Scientist: A tyrosine in a loop marks the site on our target, the 16S rRNA aminocarboxypropyltransferase from Nitrososphaerota.

The target's sequence is MRAFAFLLNQDDPRKCTALKLIKFGTVIPTRVIKHSMLVLNPFAGEVVCKTDKNLVDSLCVIDCSWNKAQAVLTNYKFLKKGVVRRIPALLAGNPVNYARLGRLSSVESMSACYYVLGEKKFANSLLNKFKWGHTFIELNHDALEDYSAADNRKEVMKIETEYFGNKILENNVY

The starting 77-residue minibinder is MSEEEKKLVRKLLIKVMVEFGDKIKSPEDLKEFMKKNLPEELKEAEALLKSNGGSTEEFFSFLERYFEKIFSALKKQ

A model of the two together, with the target as the first chain:
Amino acid sequence: MRAFAFLLNQDDPRKCTALKLIKFGTVIPTRVIKHSMLVLNPFAGEVVCKTDKNLVDSLCVIDCSWNKAQAVLTNYKFLKKGVVRRIPALLAGNPVNYARLGRLSSVESMSACYYVLGEKKFANSLLNKFKWGHTFIELNHDALEDYSAADNRKEVMKIETEYFGNKILENNVY
Amino acid sequence: MSEEEKKLVRKLLIKVMVEFGDKIKSPEDLKEFMKKNLPEELKEAEALLKSNGGSTEEFFSFLERYFEKIFSALKKQ
């Protein structure tokens, strides 16, 4: 399925992974969020699981700074359109946030979503544009395989607890 | 070690990295850090591996190789 980015231009452009993917033609910029999109929002109440692919025709990441993410992503009603999901708990592979829980770049979030939905080849192709991209998959391989094999959201959340523990999960945004 | 045992060791490493990752600079640091700061977790992991026929040296050898693989990938960036 196609990948879109809704850009809020809140980050340093040199560090914006969504802009790089747009320049390569891998991701399509959008100013509109459609009801048929799976929309990645770290503050969403529901985690993505493999059956979500039956509800959507495309993926949309909302690219904004982590400094402004809470205010932007919780207050904009039009950003709540579509099938709104969060990524399951994963470690960042990017050099800025290496090994930190839930501090994913846009490309990592998109790749994780495709991986969970079963599009593992495309998930890897997104990351291939980045020298560190392999590190994200290698670091999270076991968790991503388990999340993609889970039958429902309850099982995804159980896997999160097995990998990271409840205390750490409660203190982080995904 | 079996694949199931390797997965358990990788899960332990992930928990250590999440909680203490900014303090661990090398595979050697990881071993000493776990002995000093996580003795009960290390004891539990060793007991599980021994019940499945593994050894402490096999455990640390795998843990260090896995950490080095990840750490080396970051140095190439």

Colleague: All structures and binding effects here are computed, not measured in a laboratory. The starting design has no reliable placement on the target.

Scientist: Each step modifies the baseline, the best design so far, and substitutions always refer to the binder. True or false: Y66→R, in helix 4, barely changes predicted binding.

Colleague: False; it deteriorates, so the start remains the baseline. Neither version docks convincingly, leaving no contacts to explain why.

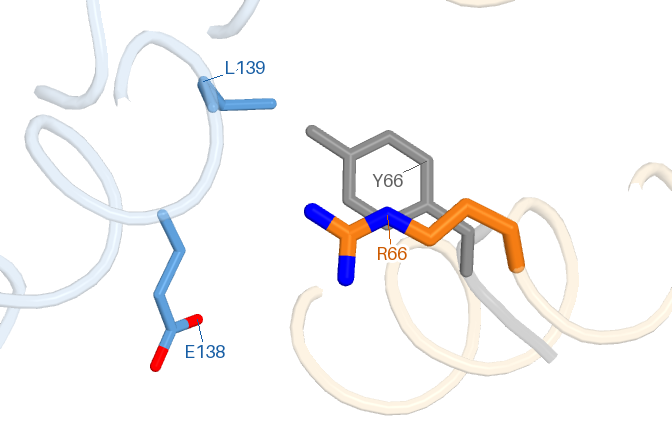
Y66→R near target E138 and L139, with the old side chain gray, the new one orange and target residues blue. The close-ups each come from a single predicted structure, whose polar contacts are dashed; a bond that most other predictions lack is treated as absent in the text.

Scientist: Does L74→I, in the same helix, hurt or help?

Colleague: Neither, by prediction, and it is dropped. This similarly greasy side chain leaves the placement unresolved.

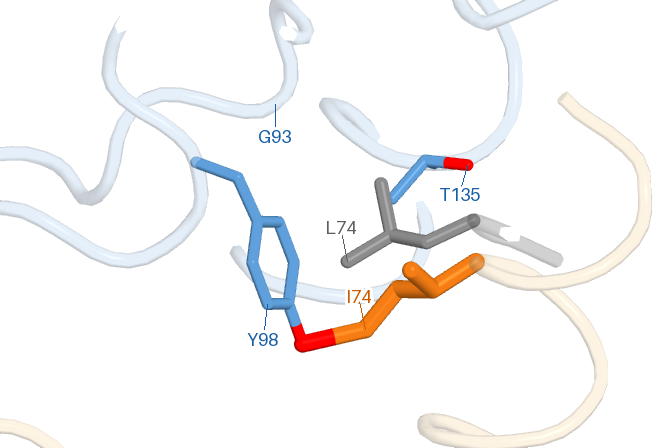
L74→I near target G93, Y98 and T135.

Scientist: Can L74→H be regarded as beneficial?

Colleague: Yes, predicted binding improves greatly, giving a new baseline. The binder now docks, with H74 against the target's loop tyrosine, Y98. A flat, polar ring may suit that neighbor better than leucine or isoleucine does.

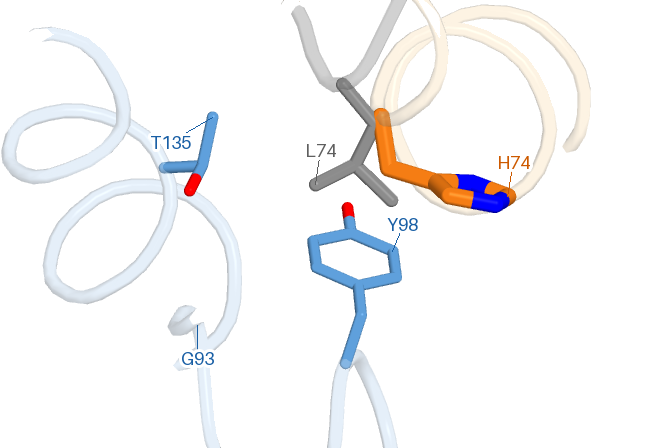
L74→H near target G93, Y98 and T135.

Scientist: Next is K15→R/E64→M/A73→L. K15, in helix 1, grazes target E162, Y163 and F164; the others, in helix 4, have no stable contact. True or false: this costs binding.

Colleague: True in the model, so the set is discarded. R15 rests on Y163 and F164, L73 brushes target Y98, H134, T135 and E138, and M64 stays unengaged. Binder F71 loses target A99, but no single substitution can be blamed.

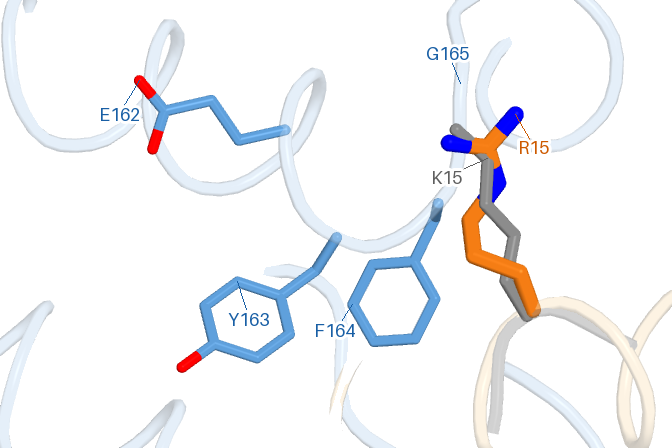
K15→R near target E162, Y163, F164 and G165.

Scientist: Does K15→R/S55→T/K69→Y make a better or worse binder? Loop residue S55 has no steady partner, and K69, in helix 4, skims target E138.

Colleague: A worse one, as predicted; the baseline stands. R15 meets target F164, Y69 hydrogen-bonds to E138, and F71 again loses A99. Both losing sets contain R15, which is suggestive, but it is never tested alone.

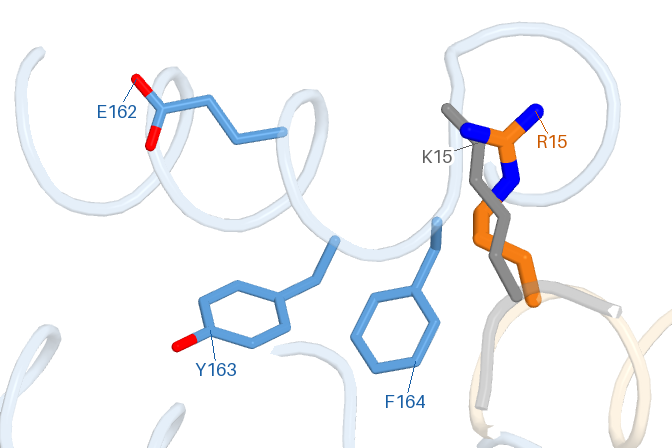
K15→R near target E162, Y163 and F164.

Scientist: Consider V18→A/A73→L/Q77→N. V18, in helix 1, lies against target L101 and F164, while A73 and the terminal Q77 have no lasting contact. True or false: binding hardly changes.

Colleague: False; predicted binding improves, and all three enter the baseline. A18 keeps F164, L73 settles against target H134, T135 and E138, and N77 meets target K131 and W132, hydrogen-bonding to the latter's backbone. Binder I14, Y66 and K69 also gain contacts, though others go. Helix 4 seems better seated, but the credit belongs to the set.

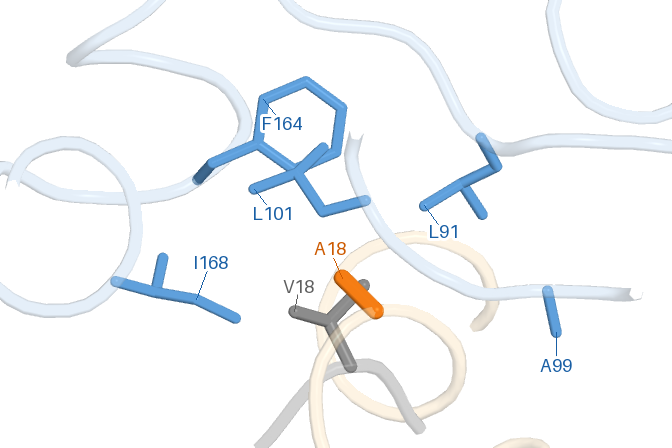
V18→A near target L91, A99, L101, F164 and I168.

Scientist: F71, in helix 4, only brushes target Y98. Does F71→Y hurt or help?

Colleague: It helps in the model and is carried forward. Y71 touches Y98 just as lightly, so the contacts don't account for the gain.

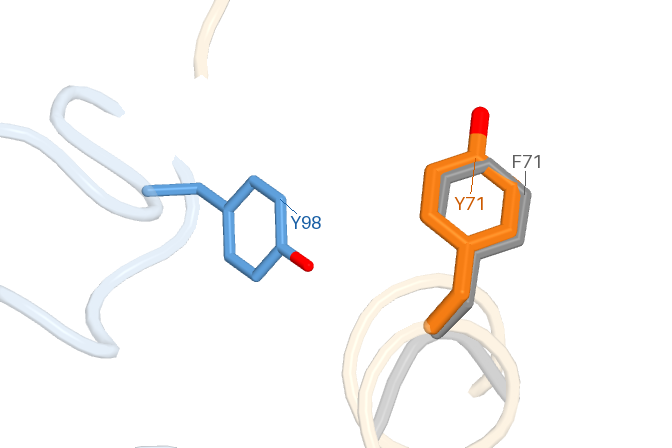
F71→Y near target Y98.

Scientist: Y66 now hydrogen-bonds to the backbone of target E138. Is Y66→R beneficial on this baseline?

Colleague: No, it is predicted to be strongly detrimental and is rejected. R66 keeps that bond and adds a salt bridge to E138, yet binder I14 loses target L91 and L139. Helix 1 appears to shift, perhaps sacrificing hydrophobic packing that new charge pairs cannot replace.

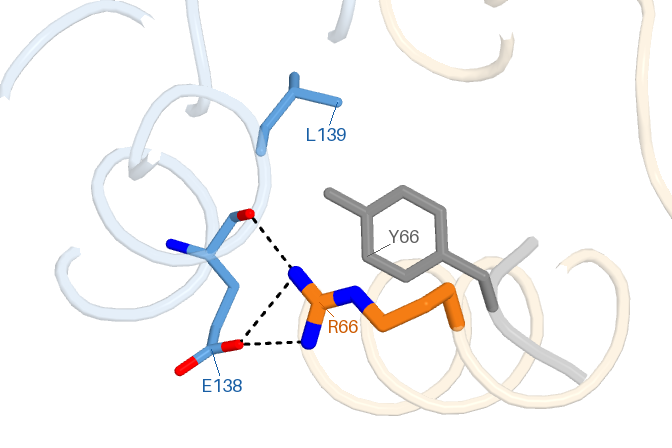
Y66→R near target E138 and L139.

Scientist: I14, in helix 1, nestles among target L91, L139 and F164. True or false: I14→A costs binding.

Colleague: True, the computed loss is large, so I14 stays. Alanine reaches only F164, probably leaving a gap in this hydrophobic patch.

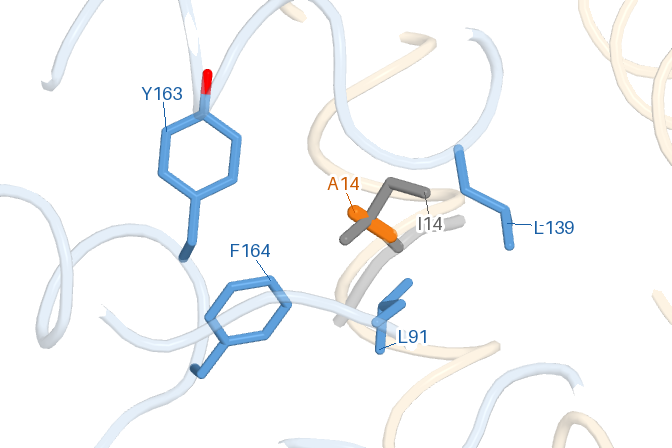
I14→A near target L91, L139, Y163 and F164.

Scientist: K76, late in helix 4, has no regular target partner. Better or worse with K76→G?

Colleague: Neither; predicted binding is comparable and the baseline holds. Glycine makes no steady contact either, and its flexibility probably matters little so near the chain's end.

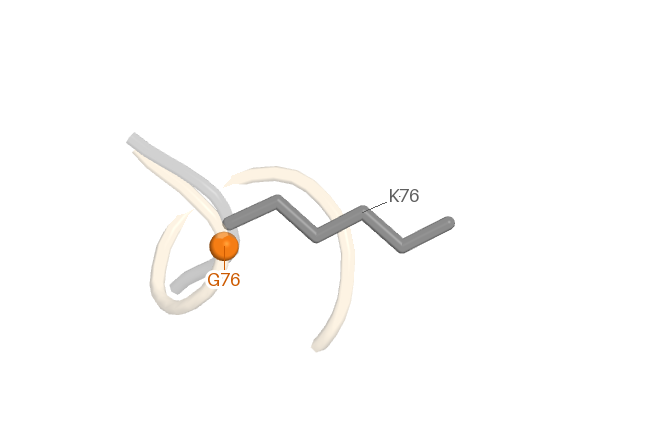
K76→G, with no target residue close enough to draw.

Scientist: K69 now lies along target E138 and forms a salt bridge with it. True or false: K69→Y alone changes little.

Colleague: False; modelled binding deteriorates, so lysine stays. Y69 hydrogen-bonds to E138, but binder Y66 loses its bond there, and M17 and I70 stop packing against target Y98. A neutral ring seems a poor replacement for a flexible, positive side chain.

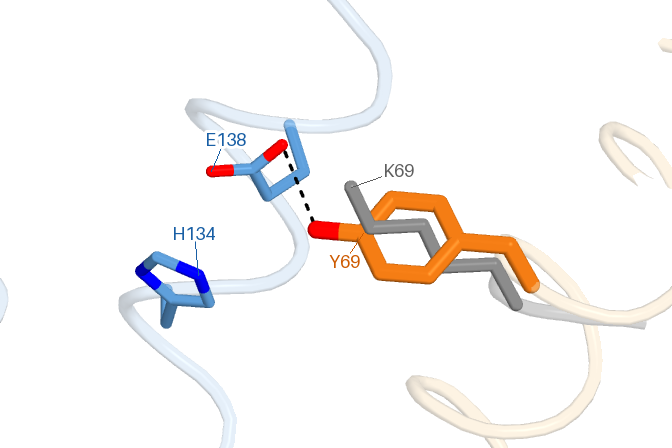
K69→Y near target H134 and E138.

Scientist: M17, in helix 1, leans on target Y98. Does M17→S hurt or help?

Colleague: It hurts badly in the prediction and is discarded. S17 merely grazes target L91 and A99, and binder I14, Y66 and K69 lose contacts too. Methionine's long, nonpolar chain likely fills space that serine cannot.

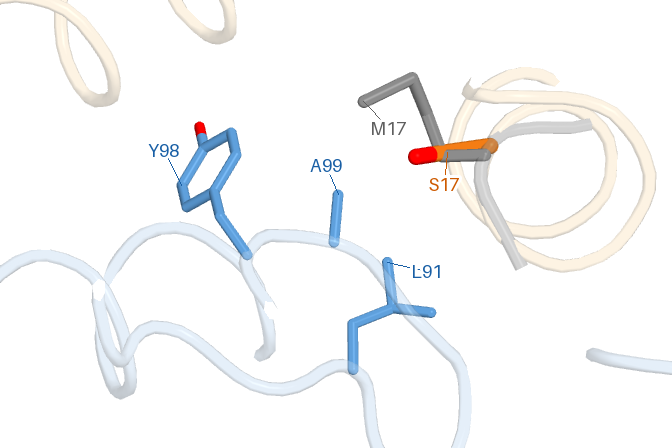
M17→S near target L91, Y98 and A99.

Scientist: Is E5→A/L8→A/Y66→R beneficial? E5 and L8, in helix 1, make no stable target contact, while Y66 bonds to E138's backbone.

Colleague: No, it is computed to be detrimental, and the baseline is unchanged. The alanines stay unengaged. R66 again forms its salt bridge while I14 loses L91 and L139, suggesting the same problem as with arginine alone.

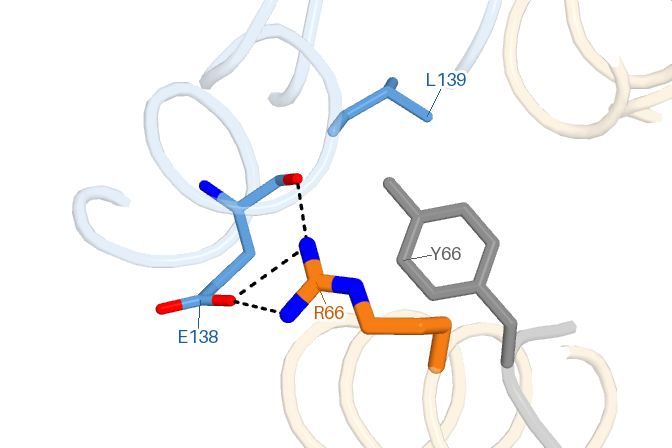
Y66→R near target E138 and L139.

Scientist: Take I14→H/I70→A/H74→F. I14 sits in the hydrophobic patch, I70 in helix 4 contacts target Y98, E138 and L139, and H74 rests on Y98. True or false: this costs binding.

Colleague: True, predicted binding falls sharply, and the set is rejected. The binder no longer docks reliably. Putting a polar ring in a greasy patch, shrinking I70 and replacing H74 could each contribute, but their effects can't be separated.

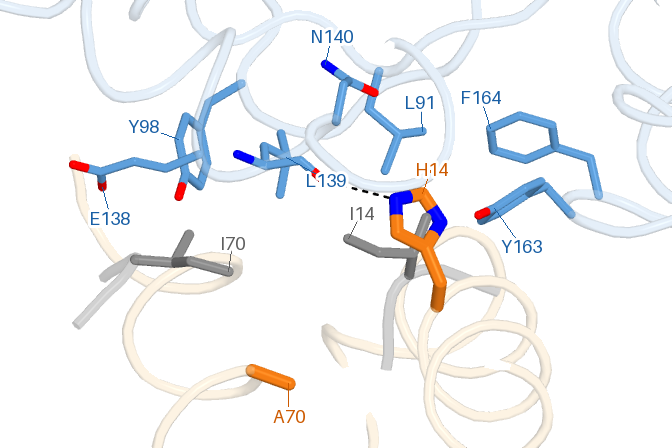
I14→H/I70→A near target L91, Y98, E138, L139, N140, Y163 and F164.

Scientist: L48, in helix 3, has no consistent target contact. Better or worse with L48→I?

Colleague: Neither, in the model, so L48 remains. Isoleucine is also off the interface and presumably serves the fold similarly.

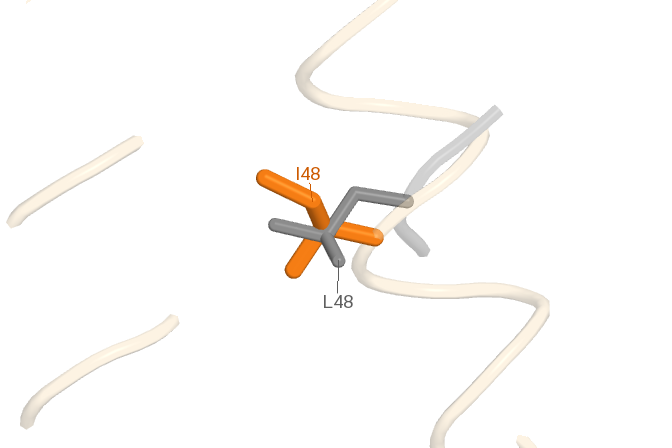
L48→I, with no target residue close enough to draw.

Scientist: True or false: K69→P, at the lysine paired with target E138, makes little difference.

Colleague: False; predicted binding deteriorates severely, and it is not kept. No dependable placement survives. Proline removes the charge and lacks the backbone hydrogen a helix needs, so it probably distorts helix 4.

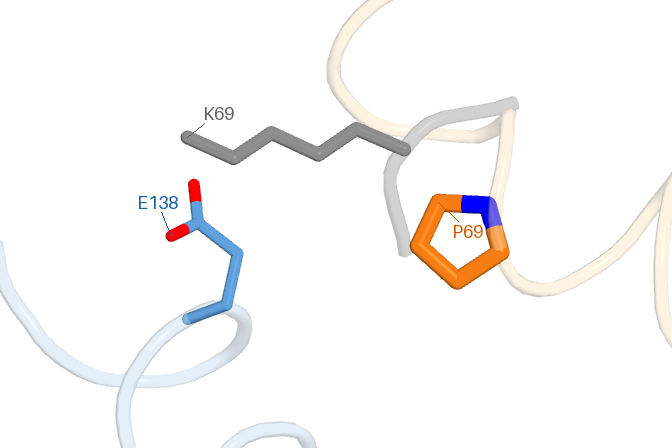
K69→P laid onto the earlier design's pose, near target E138.

Scientist: E19, in helix 1, rests against target I168. Does E19→Q hurt or help?

Colleague: It is predicted to hurt, so E19 stays. Q19 keeps I168, while binder I70 loses target E138 and binder K11 gains a salt bridge to target E162. That doesn't clearly explain the decline.

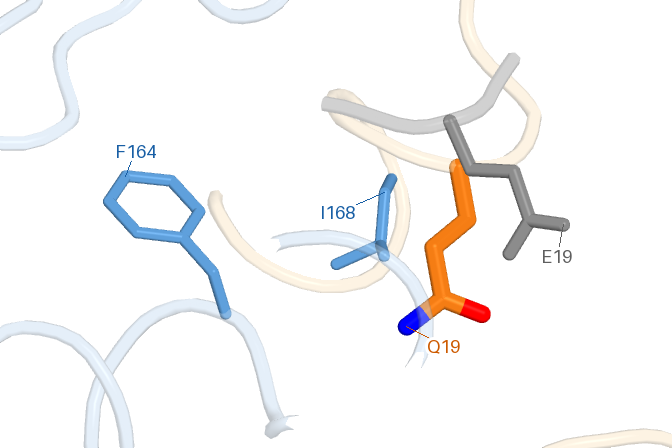
E19→Q near target F164 and I168.

Scientist: Which design is best overall?

Colleague: The one carrying V18→A/F71→Y/A73→L/L74→H/Q77→N, with a confidently modelled interface and far better predicted binding than the start.

Its sequence is MSEEEKKLVRKLLIKVMAEFGDKIKSPEDLKEFMKKNLPEELKEAEALLKSNGGSTEEFFSFLERYFEKIYSLHKKN

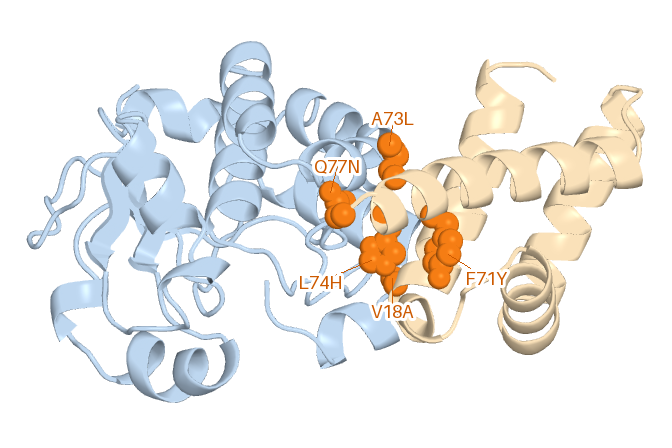
The final complex, with the target pale blue, the binder pale orange and side chains that differ from the start as orange spheres.

Scientist: So what does this target want from a binder?

Colleague: The predictions favor a hydrophobic center built from helices 1 and 4. Binder I14 fills the patch of target L91, L139 and F164, while M17, I70 and H74 surround target Y98. Histidine at 74 brings the largest gain, and tyrosine is preferred at 66 and 71. Small A18, nonpolar L73 and polar N77 are favored as a set.

Charges line the rim: binder K69 pairs with target E138, and binder K7 and R10 with target D146 and D142. Glutamate is preferred to glutamine at 19.

The predictions argue against shrinking I14 or M17, placing tyrosine or proline at 69, or using arginine at 66, where an added salt bridge comes with lost hydrophobic packing.